# Redesigning a nanobody against a bacterial kinase

The target is a bacterial serine/threonine protein kinase.

Target sequence: MDELQLQELIRKTNEELRPNLNLESVDPHNPVVINHYPTPWQKVGTGNYAAVFSHPEYEKVVVKIYAPGRDGFEEEKEVYERLGKHPAYSQCFYAENNCLILKRLKGITLYDSVNQGLKIPKQVIKDIDDALDYAREQGLFPHDVHGKNVMMWEGRGYVVDVSDFLKLESCSAWKNLKTAYYWLYRPILSPLNLKIPDLLLDGVRSSYRFSRSLLDFERK

Starting nanobody, numbered sequentially along the chain: QVQLVESGGGLVQTGGSLRLSCAASGRTFRRYVMGWFRQAPGKEREFVSSINGANGLEFYANSVKGRFTISRDNAKNTVYLQMNSLKAEDTAVYYCAARNPSLVLLSEESRVDYWGQGTQVTVSS

Predicted structure:
Amino acid sequence: MDELQLQELIRKTNEELRPNLNLESVDPHNPVVINHYPTPWQKVGTGNYAAVFSHPEYEKVVVKIYAPGRDGFEEEKEVYERLGKHPAYSQCFYAENNCLILKRLKGITLYDSVNQGLKIPKQVIKDIDDALDYAREQGLFPHDVHGKNVMMWEGRGYVVDVSDFLKLESCSAWKNLKTAYYWLYRPILSPLNLKIPDLLLDGVRSSYRFSRSLLDFERK
Amino acid sequence: QVQLVESGGGLVQTGGSLRLSCAASGRTFRRYVMGWFRQAPGKEREFVSSINGANGLEFYANSVKGRFTISRDNAKNTVYLQMNSLKAEDTAVYYCAARNPSLVLLSEESRVDYWGQGTQVTVSS
């Protein structure tokens, strides 16, 4: 994306999307509600704090807008400033006025991969592990890294919802997932090509579920 | 507080090259979008190029695209502008500029937080 494209997308966001967007946080424990948004903008997804949109002329990026009265924007901005450019993370092109313009990531979550019986290569686990080490090197604290917050695309791993990476609380979500991968998935479920039911997957990860703002990646 | 010190200006013939440097002090380079503006005699100051300190995203004005290259050295908190294929219309005072935070555009002059003193570039035929 060049500067003219980014300037034009920022202008369209401020002049087309935001003035004609009706976005409410009715219940802080549930996704925000989009009551109205203008054409040709497309809804990509919602989380508890923000909604994500795309514009058909700018398919390689998404526009994330925080709901009025919800916090988290400044924290996510700080996280992306520290992460910079790294192949396992999205890239933030612009962050101002509760709006972020982010690189659109492709792929499928590890949650959906095991649910659908798709093979998860070791390289994906290594990529995510290395990405979390990189985040620590940048002064961040990887947090809430569970199966819906990690993805794969073409045999490579990605970390998607980084909004909690400034929390100092310990979180074992990735350690638990990595343990399950090496002790259950690889020796038993993968060789037998078994699918893991939603009920079992939801039970394992329900205690770590926070934000879903970037989980609405493009599905193929 | 950030202080910006430019260097590398001078006289060069049309078609020649120069490399400008801008050393920043006081803050980590990662926190800024940094770049260059220029002002020719009797003209308004105009955007030339910028580089994001956090992720290295580069922007160029159309008049310099393909001829100028911006780069950074994070260890030295220094931004470089390599100017190739110089033309008479490139004659100006070049100013280093910085804006906090790094995830914003530099191109609007009124939103620049810190300016350097400027360095003269003169392109003669």

Every structure and every change in binding described here is a computational prediction, with no measurement to confirm it.

## 1. Ser102 to Ala

Would changing the nanobody's Ser102 to Ala tighten or loosen its grip? Loosen it greatly, the prediction says. In the CDR3 loop, Ser102 hydrogen-bonds to target Glu81 through both backbone and side chain. Alanine lacks the hydroxyl, and this candidate has no reliable binding pose, suggesting that a polar side chain helps here.

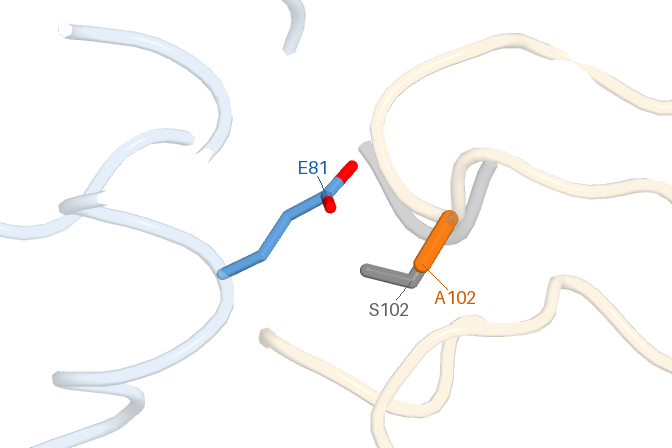
Ser102 to Ala beside target Glu81, with the old side chain gray, the new one orange and the target blue. Each close-up shows one of several predicted models, with close polar atoms joined by dashes; the text follows the consensus of the predictions, so the two can differ.

## 2. Leu105 to Met, Ser107 to Thr

What do Leu105 to Met and Ser107 to Thr mean for binding? Sharply reduced binding is predicted. Both CDR3 residues meet a target helix: Leu105 rests against Leu6, Gln7 and Ile10, while Ser107 hydrogen-bonds to Glu3 and Gln7. The candidate cannot be placed with confidence, so this patch may be sensitive to shape, though either substitution could be responsible.

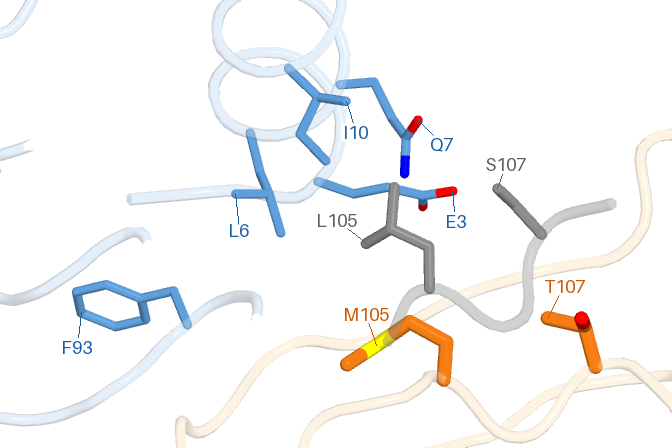
Leu105 to Met and Ser107 to Thr near target Glu3, Leu6, Gln7 and Ile10.

## 3. Ala54 to Arg, Leu103 to Phe

What is the expected effect of Ala54 to Arg with Leu103 to Phe? They are expected to diminish binding. Ala54 in CDR2 touches target Glu81, while Leu103 in CDR3 lies against Glu81, Cys92 and Ala95. With both enlarged, no dependable pose emerges, and their effects cannot be separated.

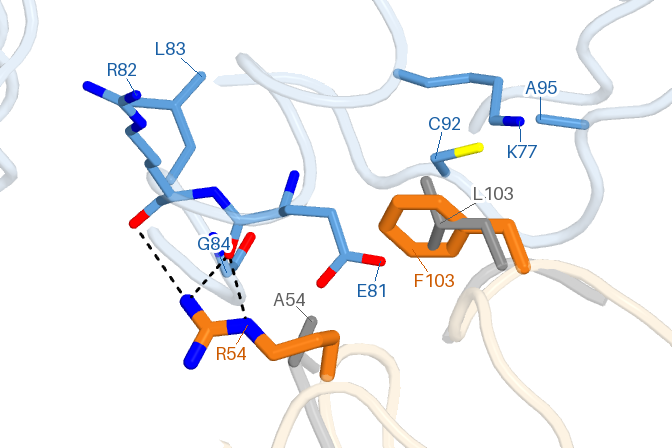
Ala54 to Arg and Leu103 to Phe around target Glu81, Cys92 and Ala95.

## 4. Asn55 to Gln, Leu57 to Ala

Are Asn55 to Gln and Leu57 to Ala, both in CDR2, a good idea? No, predicted binding drops. The longer glutamine keeps asparagine's hydrogen bond to the target backbone at Cys92 and adds others at Tyr80 and Gly84. Alanine still touches target Phe93 but offers less hydrophobic surface than leucine, a loss that may outweigh the new bonds.

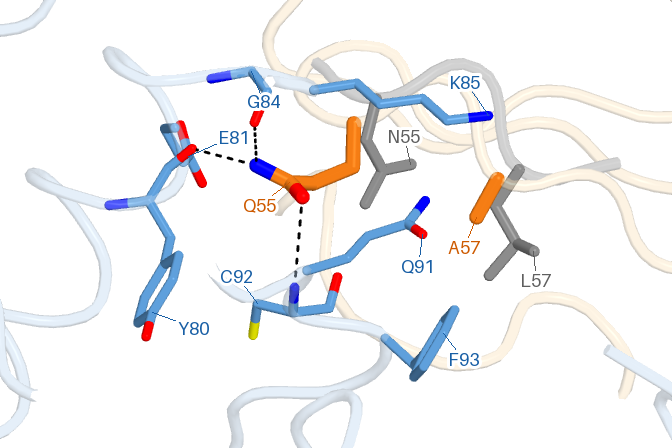
Asn55 to Gln and Leu57 to Ala with target Tyr80, Gly84, Cys92 and Phe93.

## 5. Pro101 to Arg, Val104 to Gly

Would Pro101 to Arg and Val104 to Gly strengthen or weaken the hold? Weaken it, as modelled. Both original CDR3 residues only graze the target. Arginine brings positive charge close to target Lys77, which probably repels it, and glycine may make the loop floppier. The nanobody's Phe47 and Ala54 also lose their packing.

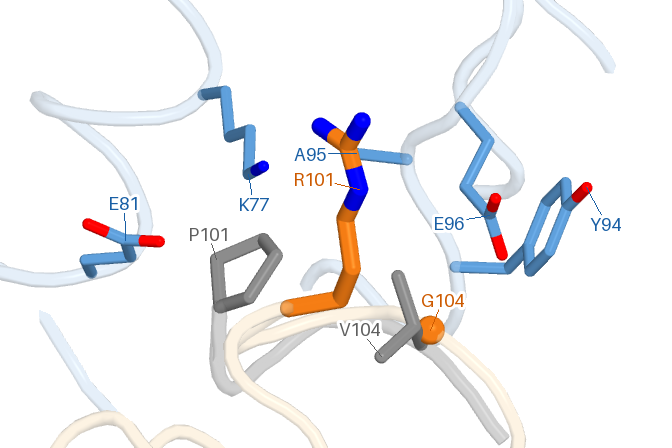
Pro101 to Arg and Val104 to Gly near target Lys77, Tyr94 and Glu96.

## 6. Phe59 to Trp

How does Phe59 to Trp affect binding? Computed binding is greatly reduced. Phe59 in CDR2 sits against target Asp2, Glu3 and Leu6. Tryptophan yields no convincing pose, perhaps because its larger ring system does not fit. The starting nanobody remains the best design so far.

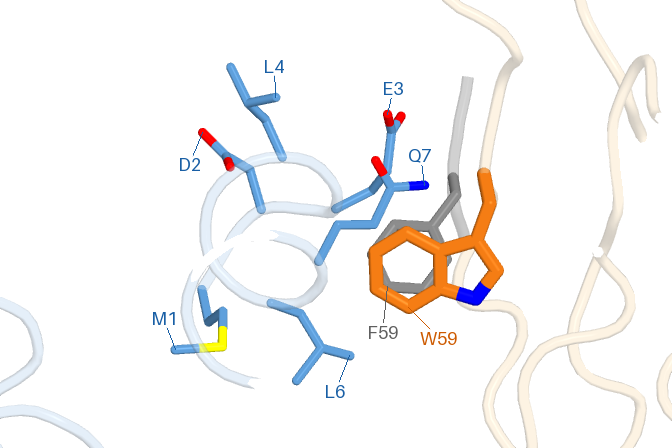
Phe59 to Trp beside target Asp2, Glu3 and Leu6.

## 7. Pro101 to Asp

What should we expect from Pro101 to Asp? It is expected to enhance binding. Where proline only brushes target Lys77 and Glu81, aspartate forms a salt bridge with Lys77, apparently worth the cost of lying near the negative Glu81. Its CDR3 neighbors Ser102, Leu103 and Val104 gain packing too. This becomes the best design so far.

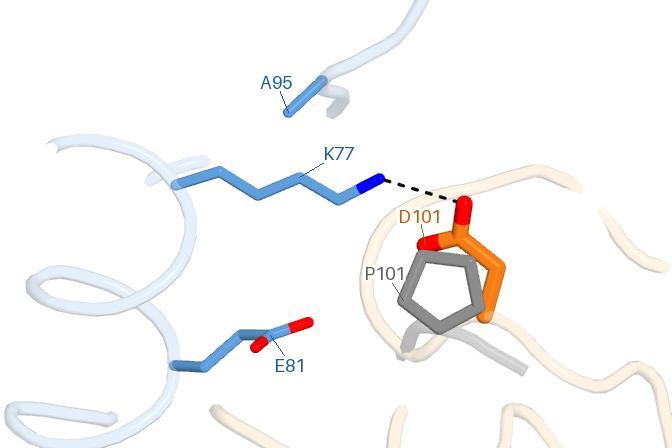
Pro101 to Asp with target Lys77 and Glu81.

## 8. Tyr32 to Ile, Leu103 to Phe

Is pairing Tyr32 to Ile with Leu103 to Phe a good move? Yes, predicted affinity rises. Phenylalanine keeps leucine's contacts, including the backbone hydrogen bond with target Ala95, and its broad ring also reaches Tyr80 and Tyr94. Position 32 in CDR1 makes no lasting contact before or after, so the ring is the likelier cause, though this pair cannot prove it. Both substitutions carry forward.

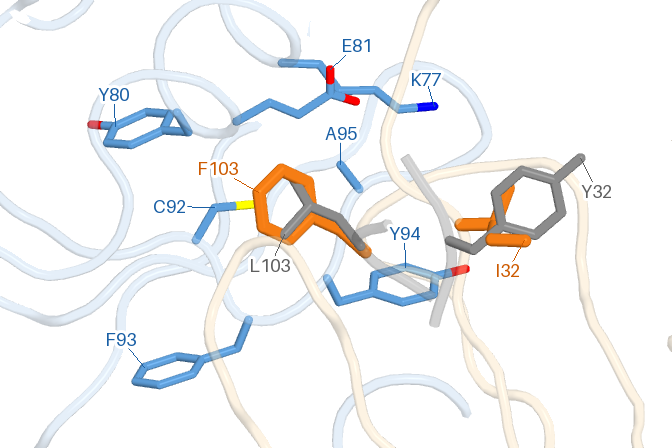
Leu103 to Phe and Tyr32 to Ile, with target Tyr80, Tyr94 and Ala95.

## 9. Ala54 to Asn, Phe59 to Asn

Would Ala54 to Asn and Phe59 to Asn tighten or loosen the grip? They are predicted to loosen it considerably. Asn54 gains hydrogen bonds to the target backbone at Tyr80 and Glu81, but Asn59 loses the ring's contacts with Asp2 and Leu6, keeping only Glu3. The salt bridge from nanobody Arg99 to target Glu96 also disappears. Either substitution may contribute to the drop.

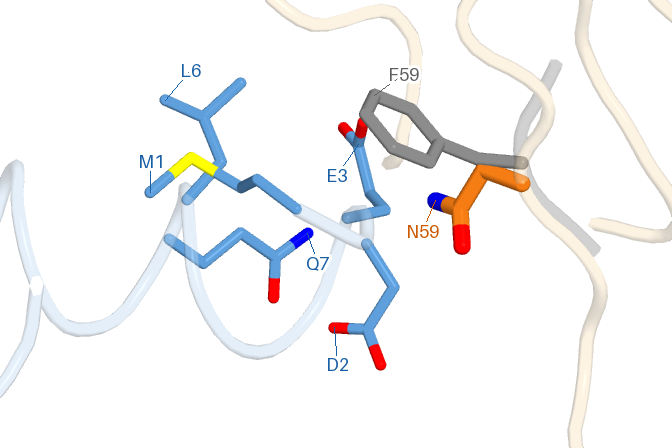
Phe59 to Asn near target Asp2, Glu3 and Leu6.

## 10. Ala54 to Thr

What follows from Ala54 to Thr alone? Modelled binding is much reduced. Alanine skims target Glu81 and Gly84, and threonine skims only Glu81. Elsewhere, nanobody Phe59 gains contact with target Gln7, while Arg99 again loses its salt bridge. The branched side chain may shift how the nanobody sits, but local contacts do not explain so large a drop.

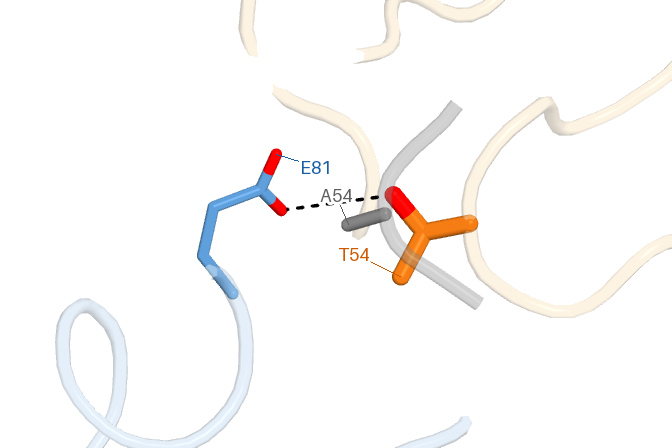
Ala54 to Thr beside target Glu81.

## 11. Asp101 to Ala, Ser102 to Asp

What is the likely effect of Asp101 to Ala with Ser102 to Asp? Binding is expected to improve. The salt bridge to target Lys77 and the hydrogen bond to Glu81 both vanish, leaving only faint contact. The benefit may arise elsewhere: framework Lys65 forms a salt bridge with target Asp2, and nanobody Asn55 and Phe59 gain packing against Gly84 and Phe93, respectively. This candidate is now the best design so far.

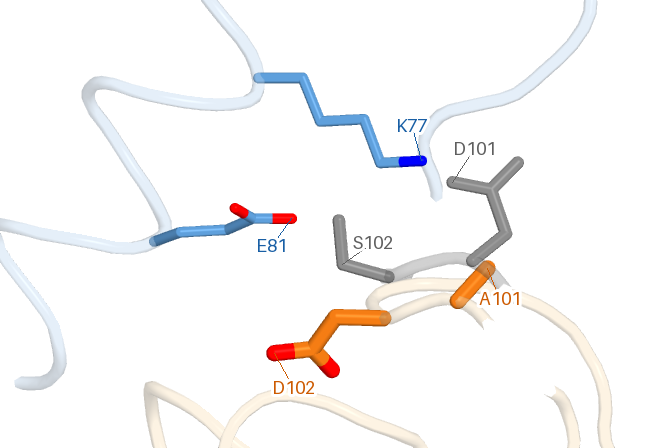
Asp101 to Ala and Ser102 to Asp near target Lys77 and Glu81.

## 12. Ala54 to Leu, Leu57 to His

Are Ala54 to Leu and Leu57 to His good or bad for binding? Bad, as predicted affinity falls steeply. Leu54 touches target Glu81, just as alanine does. His57 stays against Phe93 and hydrogen-bonds to the target's Met1 backbone but gives up Gln91, while nanobody Phe59 loses Phe93. Bulk at 54 or polarity at 57 could be responsible.

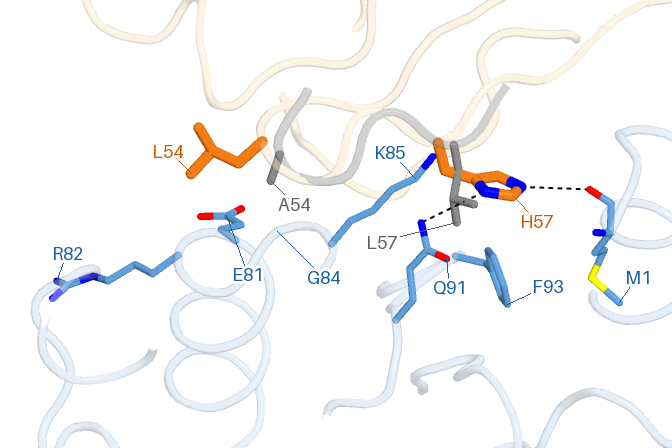
Ala54 to Leu and Leu57 to His with target Met1, Glu81, Gln91 and Phe93.

## 13. Phe59 to Leu, Phe103 to Val

Would Phe59 to Leu and Phe103 to Val firm up or relax the hold? Relax it drastically, by the computed result. Phe59 covers target Glu3, Leu6 and Phe93, and Phe103 spans the patch around Tyr80 and Tyr94. With smaller aliphatic side chains there is no trustworthy pose, suggesting that hydrophobicity alone cannot replace at least one of these rings.

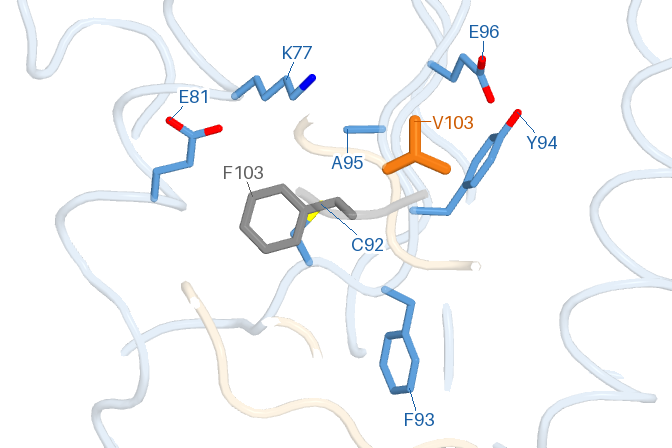
Phe103 to Val, laid onto the earlier design's pose, near target Glu81, Cys92 and Tyr94.

## 14. Phe103 to Leu

What is the consequence of returning Phe103 to Leu? Reduced binding is predicted. Leucine preserves the backbone hydrogen bond with target Ala95 but no longer reaches Tyr80 or Tyr94, and a new bond from the nanobody's Asp102 backbone to Lys77 does not compensate. This isolates the benefit of phenylalanine, which probably comes from packing against those tyrosines.

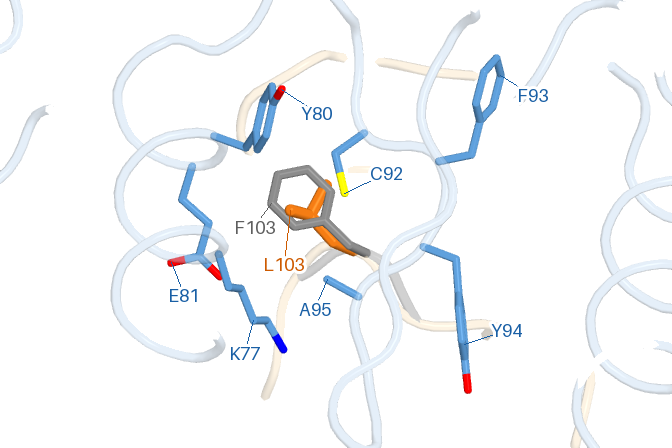
Phe103 to Leu with target Tyr80, Tyr94 and Ala95.

## 15. Arg31 to Leu

What effect should Arg31 to Leu have? It is expected to diminish binding severely. This CDR1 arginine leans on target Glu81, and in the starting design it forms salt bridges with Glu78 and Glu81. Leucine leaves the pose uncertain, plausibly because this acidic patch prefers a long, positive side chain.

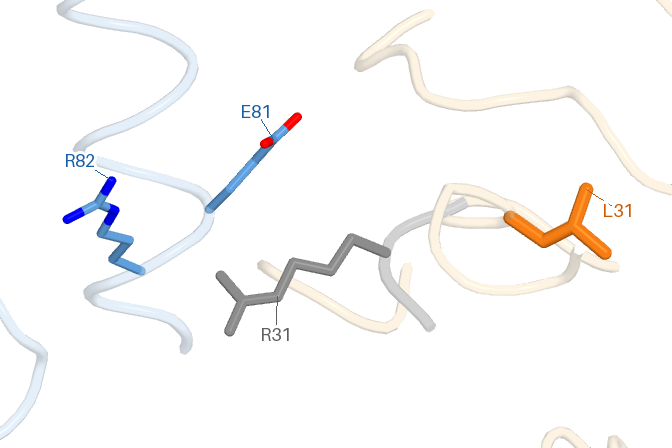
Arg31 to Leu, laid onto the earlier design's pose, beside target Glu81 and Arg82.

## What this target wants

The best design overall is candidate 11, which carries Tyr32 to Ile, Pro101 to Ala, Ser102 to Asp and Leu103 to Phe. It has a confidently modelled interface and is predicted to bind far better than the start.

Final sequence: QVQLVESGGGLVQTGGSLRLSCAASGRTFRRIVMGWFRQAPGKEREFVSSINGANGLEFYANSVKGRFTISRDNAKNTVYLQMNSLKAEDTAVYYCAARNADFVLLSEESRVDYWGQGTQVTVSS

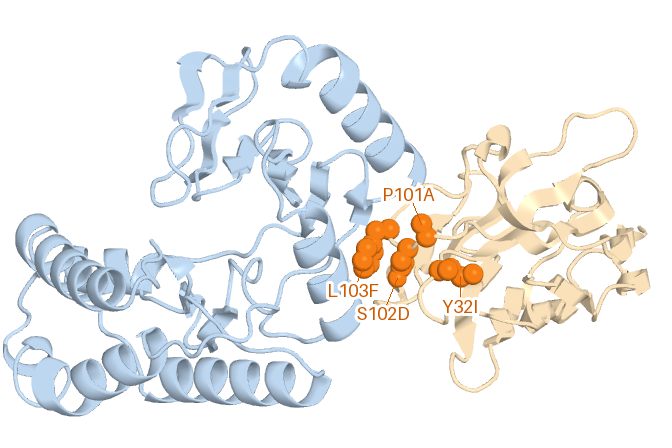
The final complex, with the target pale blue, the nanobody pale orange and the side chains that differ from the start as orange spheres.

The predictions favor phenylalanine at nanobody position 103, against target Tyr80 and Tyr94, and at 59, against Glu3, Leu6 and Phe93. Around these rings, the favored design keeps Leu57 and Leu105 for packing, Asn55 and Ser107 for hydrogen bonds, and a small alanine at 54. Its positive side chains meet the target's acids: Arg31 at Glu81, Lys65 at Asp2, and Arg99 and Arg111 at Glu96. Near target Lys77, an aspartate at 101 or 102 appears welcome.

The predictions argue against enlarging Ala54, replacing Phe59, shrinking Phe103, or putting leucine at 31, alanine at 102 or, less certainly, arginine at 101. They also caution against trading packing for extra hydrogen bonds, since the CDR2 candidates that make this exchange all fare worse.